The target was a DUF2251 domain-containing protein from Undibacterium.

Target sequence: MNEPLFLTEYHATSHRNVVVVDEGSSVWCYLTEPNGDNPIADCWLLNTIEAPENLDDFGSSESAPPATRRYVSDAAKRALPSEESIKFLWSKDGESVAVYIGQELLGFIAHNIPRGFSTNLREEGPFGSPLDRELFSMLFM

Starting nanobody, numbered sequentially rather than by an antibody scheme: QVQLVESGGALVQPGGSLRLSCAASGFIVSSAIQRWYRQAPGKEREWVAGMSSDGDGKSYEDSVKGRFTISRDDARNTVYLQMNSLKPEDTAVYYCNVKNIKSYWGQGTQVTVSS

This is the structural model for those sequences.
């Protein structure tokens, strides 16, 4: 039996968790409220399948969908990463979190913005925003 | 069983206002991220607005910023989209979405802005 990817990390200052979840066709990350499990924001990270042209086949699914062809770069499709390859970088106050595979930044969630910023999105859309490197520098450096 | 029902879509003149509602049952909207999306004929679904589960974080697509406001009423378990200064390019089916690891969608409500 293969275990789905479900990785968490807690930040002691903010009392928040980041959660990385394999949704079947895509991997997403979530940032929780302090001292609770309710997500305040999500961030699409990657697809584990070829990006579909549309979501017609996924319309009634409770799982978070894969990003569609219009919105992704060629690097969006990846094999499911191992838990040990996934690393988190928190802002000093623990209110924002970035997700890496190895040394590659995949995306981040900024404080008070409920939609994430993702390296492999090429335009803003239903799956989030392209990576904002200026905002990243403000939050994590 | 989770159900989201959007309402409030109508035909309006340019410059008009509408308030969309998304009533939820079987799910507490404040336990999730709430979003509004829209889809115009022949176009892909576009994100419009979102709000954090705690209500503190709000964000808007650039073309609606300053004209649209997302809000909710926790006692009624309902999410709203107040749309002011409507333009023909706002014509679309509007969908509400709530997401708490699982993702749920409503059926949509049609907004048409035409003279």
């Amino acid at each position: 039996m293969n275990e789905p990817l479900f990785l968490t990390e807690y930040h002691a200052t903010s009392h928040r968790n980041v959660v990385v979840v394999d949704e079947g066709s895509s991997v997403w990350c979530y940032l929780t409220e302090p001292n609770g499990d309710n997500p305040i924001a999500d961030c699409w990270l990657l697809n584990t399948i070829e990006a579909p042209e549309n979501l017609d086949d996924f319309g009634s699914s409770e799982s978070a969908p894969p990003a569609t062809r219009r919105y992704v770069s060629d690097a969006a499709k990846r094999a499911l990463p191992s838990e040990e390859s996934i690393k988190f970088l928190w802002s000093k106050d623990g209110e924002s979190v970035a997700v890496y595979i190895g040394q590659e930044l995949l995306g981040f969630i900024a404080h008070n913005i409920p939609r994430g910023f993702s390296t492999n999105l090429r335009e803003e859309g239903p799956f989030g925003s392209p990576l904002d490197r200026e905002l990243f520098s403000m939050l994590f450096m | 069983q989770v159900q989201l029902v959007e309402s409030g879509g109508a035909l309006v003149q340019p410059g008009g206002s509408l308030r969309l509602s998304c009533a939820a049952s079987g799910f507490i909207v404040s336990s999730a991220i709430q979003r509004w999306y829209r889809q115009a004929p022949g176009k892909e679904r576009e994100w419009v607005a979102g709000m954090s589960s705690d209500g503190d974080g709000k964000s808007y697509e650039d073309s609606v910023k300053g004209r649209f406001t997302i809000s909710r009423d926790d006692a009624r378990n309902t999410v709203y989209l107040q749309m002011n200064s409507l333009k023909p390019e706002d014509t679309a089916v509007y969908y509400c979405n709530v997401k708490n690891i699982k993702s749920y969608w409503g059926q949509g409500t049609q907004v048409t802005v035409s003279s």

Every structure and effect on binding described here was computed, not measured.

Trial 1 put leucine in place of Ser53 in the binder's CDR2, and the variant ranked far worse than the starting design. The serine had hydrogen-bonded to the backbone of target Pro39. A leucine side chain cannot do this and needs more room, but no reliable complex was obtained, so the cause remained uncertain. The starting design stayed as the template, the best design so far.

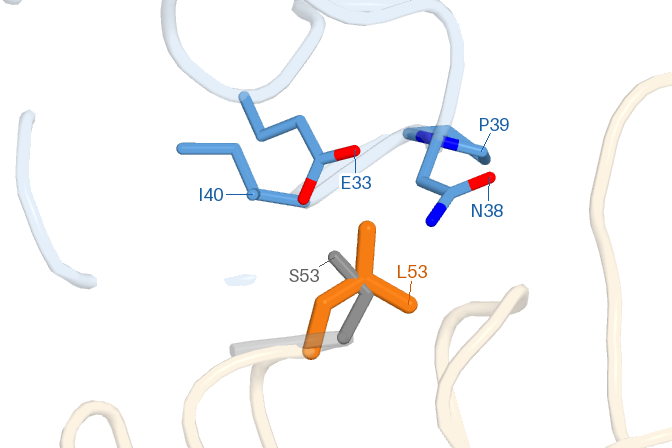
Leucine (orange) in place of binder Ser53 (gray), overlaid on the earlier pose, with target Glu33, Asn38, Pro39 and Ile40 in blue. Only one of the repeated predictions is pictured each time, with dashes for its possible hydrogen bonds; only those that persist from model to model count as bonds in the text.

Trial 2 combined arginine in place of Ser59 in CDR2 with asparagine in place of Ser103 in CDR3. Predicted affinity fell sharply. In the template, Ser59 rested against target Pro114, and Ser103 shared a backbone hydrogen bond with target Glu62. The variant could not be placed with confidence, and neither substitution could be blamed individually.

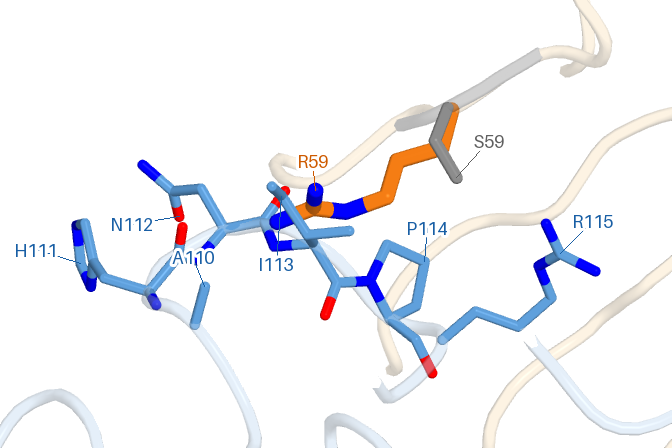
Arginine in place of binder Ser59, overlaid on the earlier pose, beside target residues Ala110 to Arg115.

In trial 3, CDR3 received asparagine in place of Lys99 and tyrosine in place of Ser103, and the design ranked far better. Lys99 had formed a salt bridge with target Asp42 and lain against target Trp28 and Tyr30. The shorter, neutral asparagine hydrogen-bonded to both Tyr30 and Asp42 while still packing against Tyr30. Tyr103 kept the backbone bond to target Glu62 and added packing along the target loop from Glu62 to Pro65. A broad ring covering that loop and an amide suited to its polar neighbours could both have helped, though their shares were not separated. This design became the template.

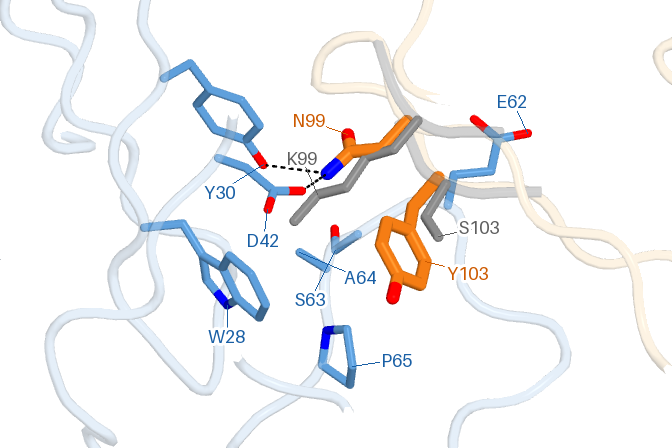
Asparagine in place of binder Lys99 and tyrosine in place of Ser103, with target Trp28, Tyr30, Asp42 and Glu62 to Pro65.

Trial 4, with aspartate in place of Ser30 and leucine in place of Arg35 in CDR1, was predicted to be deleterious. Binder position 30 only grazed target Asn38 in either form. Arg35, however, had made a salt bridge with target Asp42 and a hydrogen bond to the backbone of target Pro114, whereas leucine merely brushed target Arg115. Binder Asn99 also lost its hydrogen bond to target Tyr30. Removing the positive partner of Asp42 was the likelier cause.

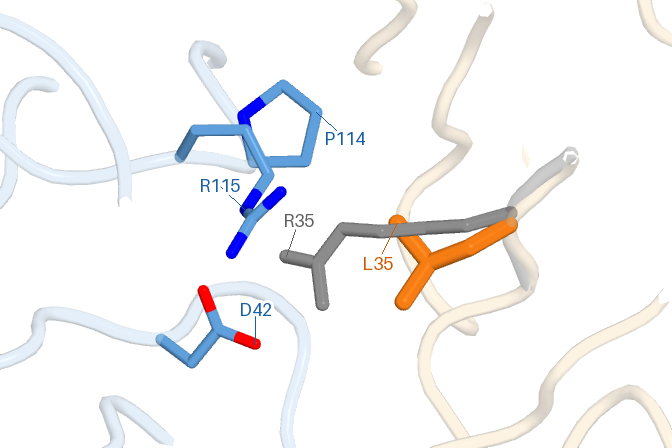
Leucine in place of binder Arg35, with target Asp42, Pro114 and Arg115.

With histidine in place of Tyr103 in CDR3, trial 5 ranked far worse. The backbone bond to target Glu62 survived, but the smaller, more polar ring packed only against target Ser63 and Ala64, giving up Glu62 and Pro65. Binder Asn99 also lost its bond and packing with target Tyr30. Being a single substitution, this showed that the tyrosine side chain mattered, perhaps partly by steadying Asn99.

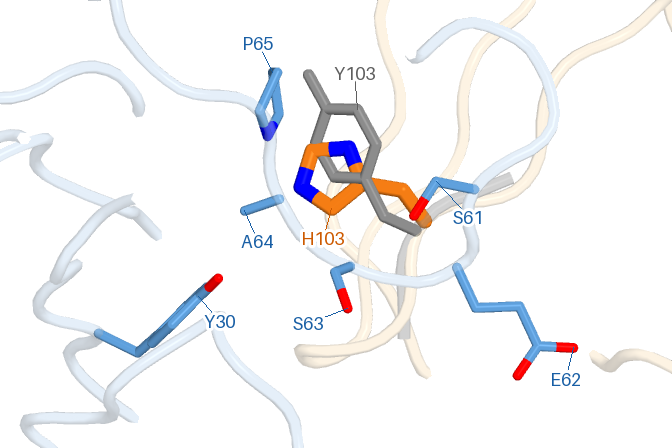
Histidine in place of binder Tyr103, with target Tyr30 and Ser61 to Pro65.

Trial 6 introduced alanine in place of Ser52 in CDR2 and valine in place of Tyr103 in CDR3, and predicted affinity fell steeply. Alanine sat against target Ile40 as serine had. Valine retained the backbone bond but, like histidine, covered only target Ser63 and Ala64, and the bond from binder Asn99 to target Tyr30 disappeared. The resemblance pointed to position 103, where a small hydrophobic group appeared insufficient.

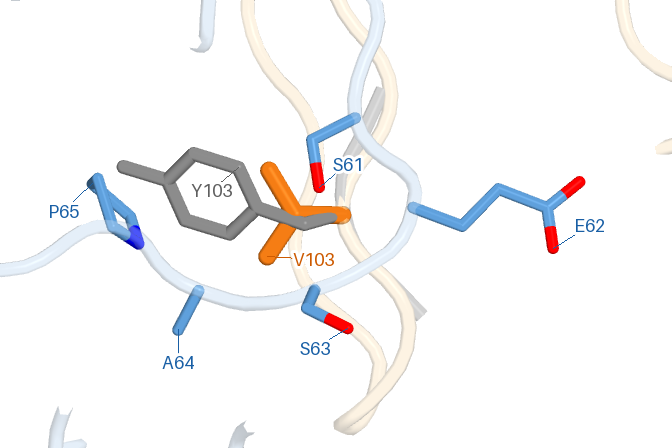
Valine in place of binder Tyr103, beside target residues Ser61 to Pro65.

The binder in trial 7 carried valine in place of Ser52 and glycine in place of Tyr103. It ranked far worse. No trustworthy arrangement emerged to show what became of the contacts with target Ile40 and the Glu62 loop. Glycine offers no side chain for packing and loosens a backbone, which may have contributed, although the branched valine could also have interfered.

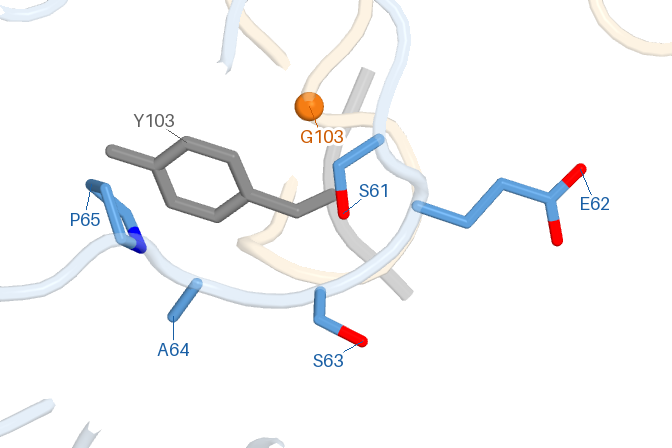
Glycine in place of binder Tyr103, overlaid on the earlier pose, with target Ser61 to Pro65.

Trial 8 placed leucine in place of Ser52 and alanine in place of Ser53 in CDR2, a pair predicted to be strongly deleterious. The serines had packed against target Ile40 and bonded to the backbone of target Pro39, respectively. The variant's position was too uncertain for new contacts to be read. Together with trial 1, it suggested that this stretch preferred small polar side chains.

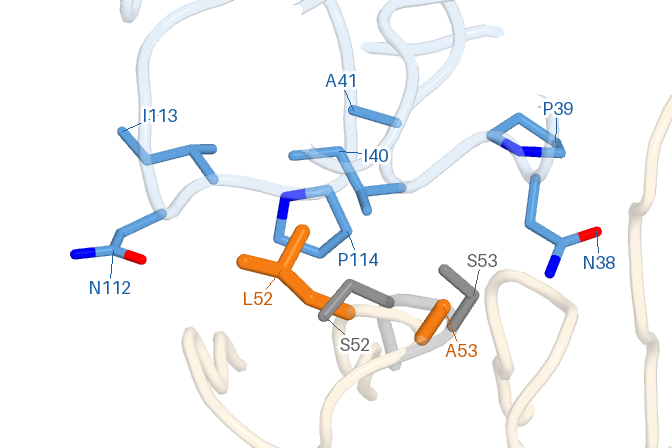
Leucine in place of binder Ser52 and alanine in place of Ser53, with target Asn38 to Ala41 and Asn112 to Pro114.

In trial 9, asparagine in place of Ser30 in CDR1 accompanied arginine in place of Gly57 in CDR2, and the design ranked worse. Position 30 stayed at the fringe of target Asn38. Where glycine had scarcely reached target Asn112 and Pro114, arginine packed against target Ile40, His111 and Asn112 and bonded to the His111 backbone. It also brought its positive charge close to target Arg16, and that repulsion may have outweighed the added contacts.

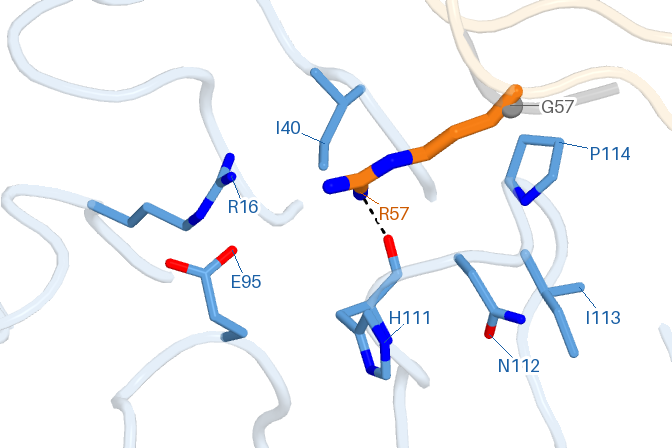
Arginine in place of binder Gly57, with target residues including Arg16, Ile40, His111 and Asn112.

Trial 10 tested asparagine in place of Ser31 in CDR1 with phenylalanine in place of Tyr103 in CDR3. Predicted affinity fell. Asn31 turned a faint contact with target Asn38 into packing and a hydrogen bond. Phenylalanine kept the backbone bond and lay against target Trp28, Ala64 and Pro65, but no longer against Glu62 and Ser63, while binder Asn99 lost its bond to target Tyr30. The tyrosine hydroxyl may therefore have helped seat the ring, though the paired substitution left this unproven.

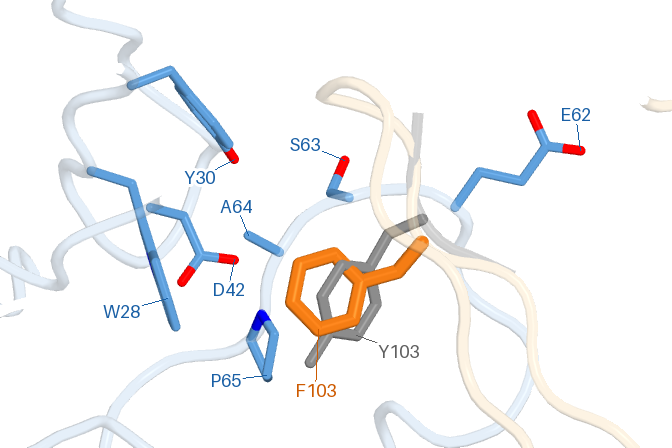
Phenylalanine in place of binder Tyr103, with target Trp28, Tyr30, Asp42 and Glu62 to Pro65.

Alanine in place of Ser59 in CDR2, the sole substitution of trial 11, was predicted to be beneficial. Both residues packed against target Pro114, whose nonpolar ring plausibly suited a methyl group better than a hydroxyl. Elsewhere, binder Ser53 gained a hydrogen bond to target Glu33 and binder Asp54 settled against the same residue, while binder Arg35 lost its bond to the Pro114 backbone. The gain may thus have been partly indirect. This variant became the template.

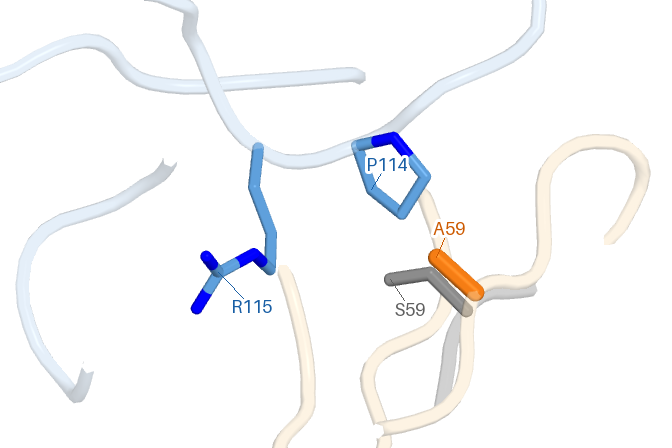
Alanine in place of binder Ser59, with target Pro114 and Arg115.

Trial 12 put aspartate in place of Tyr103 in CDR3 and ranked far worse. The backbone bond to target Glu62 persisted, but packing that had spanned target Ser63 to Pro65 shrank to Ala64, and binder Asn99 stopped packing against target Tyr30. A new backbone bond between binder Ser53 and target Pro39 did not compensate. Lost coverage was again the probable cause, possibly aggravated by a negative charge near Glu62.

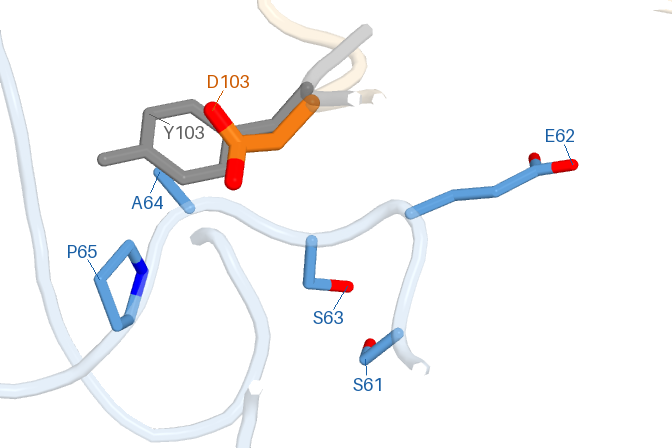
Aspartate in place of binder Tyr103, beside target residues Ser61 to Pro65.

When trial 13 brought asparagine in place of Tyr104 in CDR3, predicted affinity fell greatly. The tyrosine had leaned on target Glu62, whereas asparagine found no lasting contact. Binder Ser53 and Asp54 lost their contacts with target Glu33, and binder Asn99 its bond to target Tyr30, although binder Glu44 and Lys102 gained packing against target Arg70 and Glu62, respectively. Such scattered changes suggested that the ring helped orient the whole nanobody.

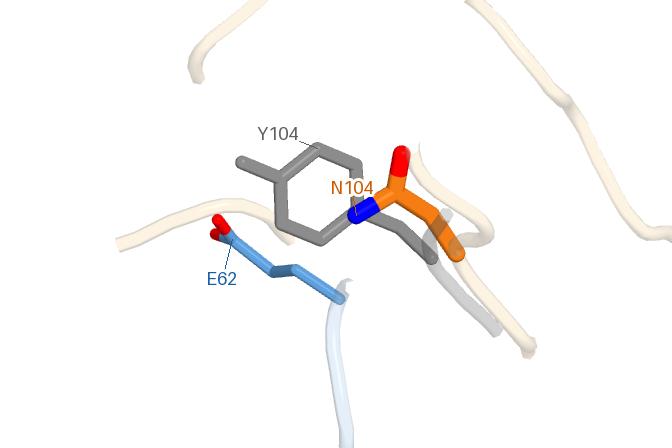
Asparagine in place of binder Tyr104, with target Glu62.

Trial 14 paired threonine in place of Ser30 in CDR1 with methionine in place of Asn100 in CDR3, and the result ranked far worse. Position 30 remained marginal, while methionine hardly met target Pro39, against which Asn100 had packed. CDR2 lost its contacts with target Glu33, binder Asn99 lost its bond to target Tyr30, and binder Asp62 approached the like-charged target Glu124. Binder Ile101 reached Pro39 and binder Arg35 regained its bond to target Pro114, to no net benefit. The longer methionine may have shifted the fit.

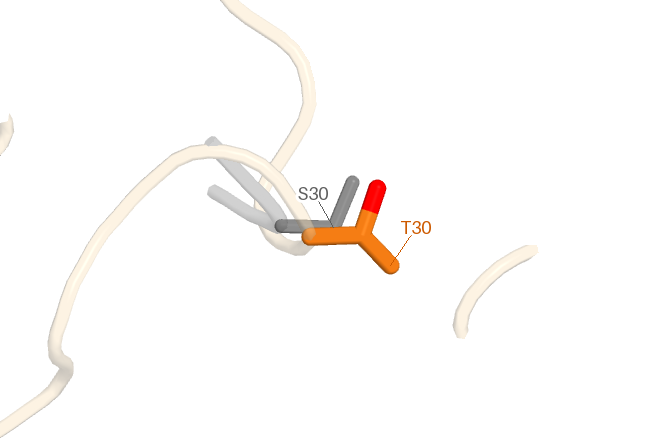
Threonine in place of binder Ser30, with no target residue near enough to be drawn.

In trial 15, with lysine in place of Arg35 in CDR1 and isoleucine in place of Lys58 in CDR2, predicted affinity rose. Lys35 preserved the salt bridge with target Asp42, and position 58 only skimmed target Asn112 and Pro114 before and after. Framework Glu44 gained packing against target Thr68, and binder Asp54 gained a backbone hydrogen bond to target Glu33, although their negative charges now lay close. These contacts did not clearly explain the improvement. Both substitutions were carried into the template.

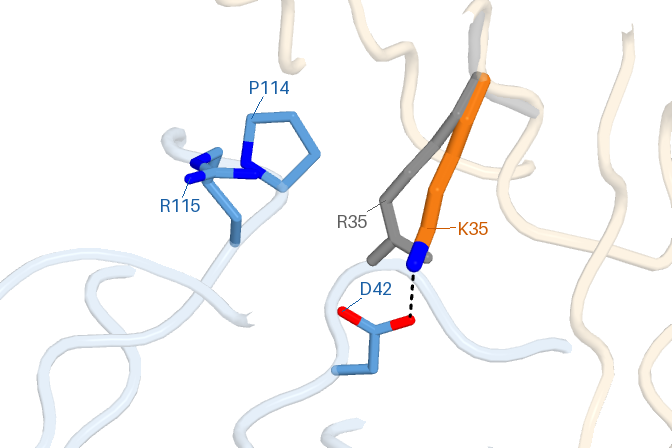
Lysine in place of binder Arg35, with target Asp42, Pro114 and Arg115.

Trial 16, with serine in place of Asn100 and methionine in place of Ile101 in CDR3, was predicted to be neutral. Serine made only slight contact with target Pro39, where asparagine had packed. Methionine stayed against target Tyr30 but exchanged target Phe6 and Val21 for Val19. Either both substitutions were tolerated or their effects cancelled, and the template was kept.

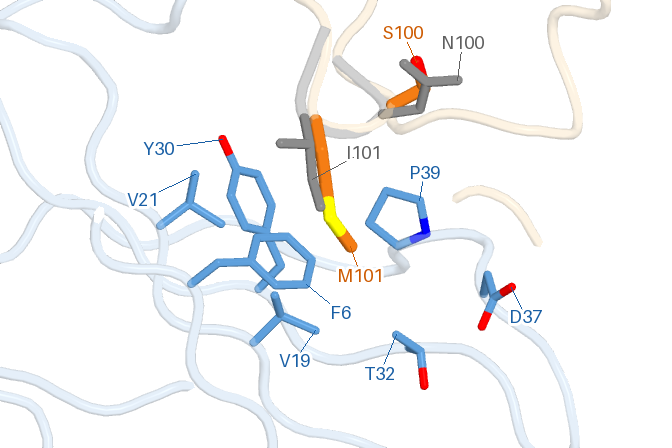
Serine in place of binder Asn100 and methionine in place of Ile101, with target residues including Phe6, Val19, Val21, Tyr30 and Pro39.

Trial 17 had threonine in place of Ser31 in CDR1 and ranked about the same. Threonine packed against target Asn38, which serine had only brushed, but binder Glu44 lost its packing with target Thr68 and binder Asn99 its bond to target Tyr30. The gain and losses may have balanced, and the substitution was not retained.

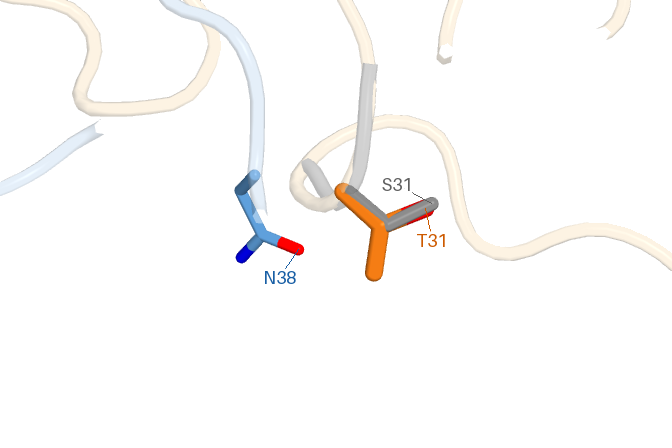
Threonine in place of binder Ser31, with target Asn38.

The best design overall was that of trial 15, which differed from the start by Lys35, Ile58, Ala59, Asn99 and Tyr103. It ranked far better than the starting nanobody, and its interface was predicted with confidence.

Final sequence: QVQLVESGGALVQPGGSLRLSCAASGFIVSSAIQKWYRQAPGKEREWVAGMSSDGDGIAYEDSVKGRFTISRDDARNTVYLQMNSLKPEDTAVYYCNVNNIKYYWGQGTQVTVSS

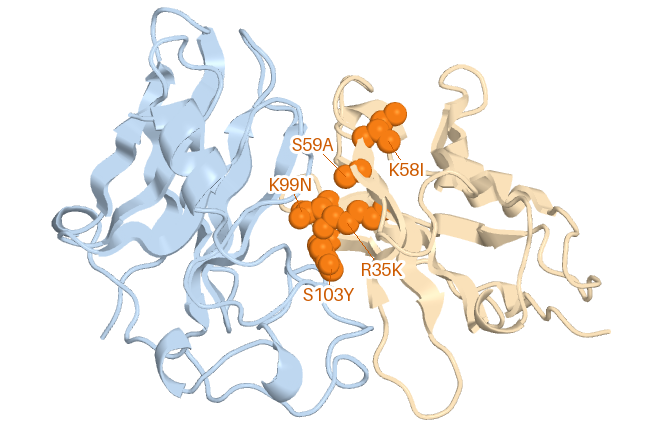
The final complex, with the target pale blue, the binder pale orange and side chains that differ from the start as orange spheres.

Against this target, the predictions favored a CDR3 with tyrosine at both 103 and 104, the first spread along the target loop from Glu62 to Pro65 and the second resting on Glu62. Around target Asp42, they favored a positive side chain at binder position 35 and, in company with Tyr103, an asparagine at 99 that also bonded to target Tyr30. The preferred CDR2 kept small side chains at key contacts: serines at 52 and 53 by target Ile40 and Pro39, and alanine at 59 on target Pro114. A hydrophobic residue at binder position 101 covered the target strands near Tyr30. Binder Ile33, Tyr37 and Trp47 also packed in the interface but were never varied.

The predictions argued against replacing either CDR3 tyrosine, even where the backbone bond at 103 survived, and against leucine at binder position 53. With less certainty, because the substitutions came in pairs, they also disfavored bulky binder residues at 52, 59 or 100, loss of the charge at 35, and a positive charge at 57 near target Arg16.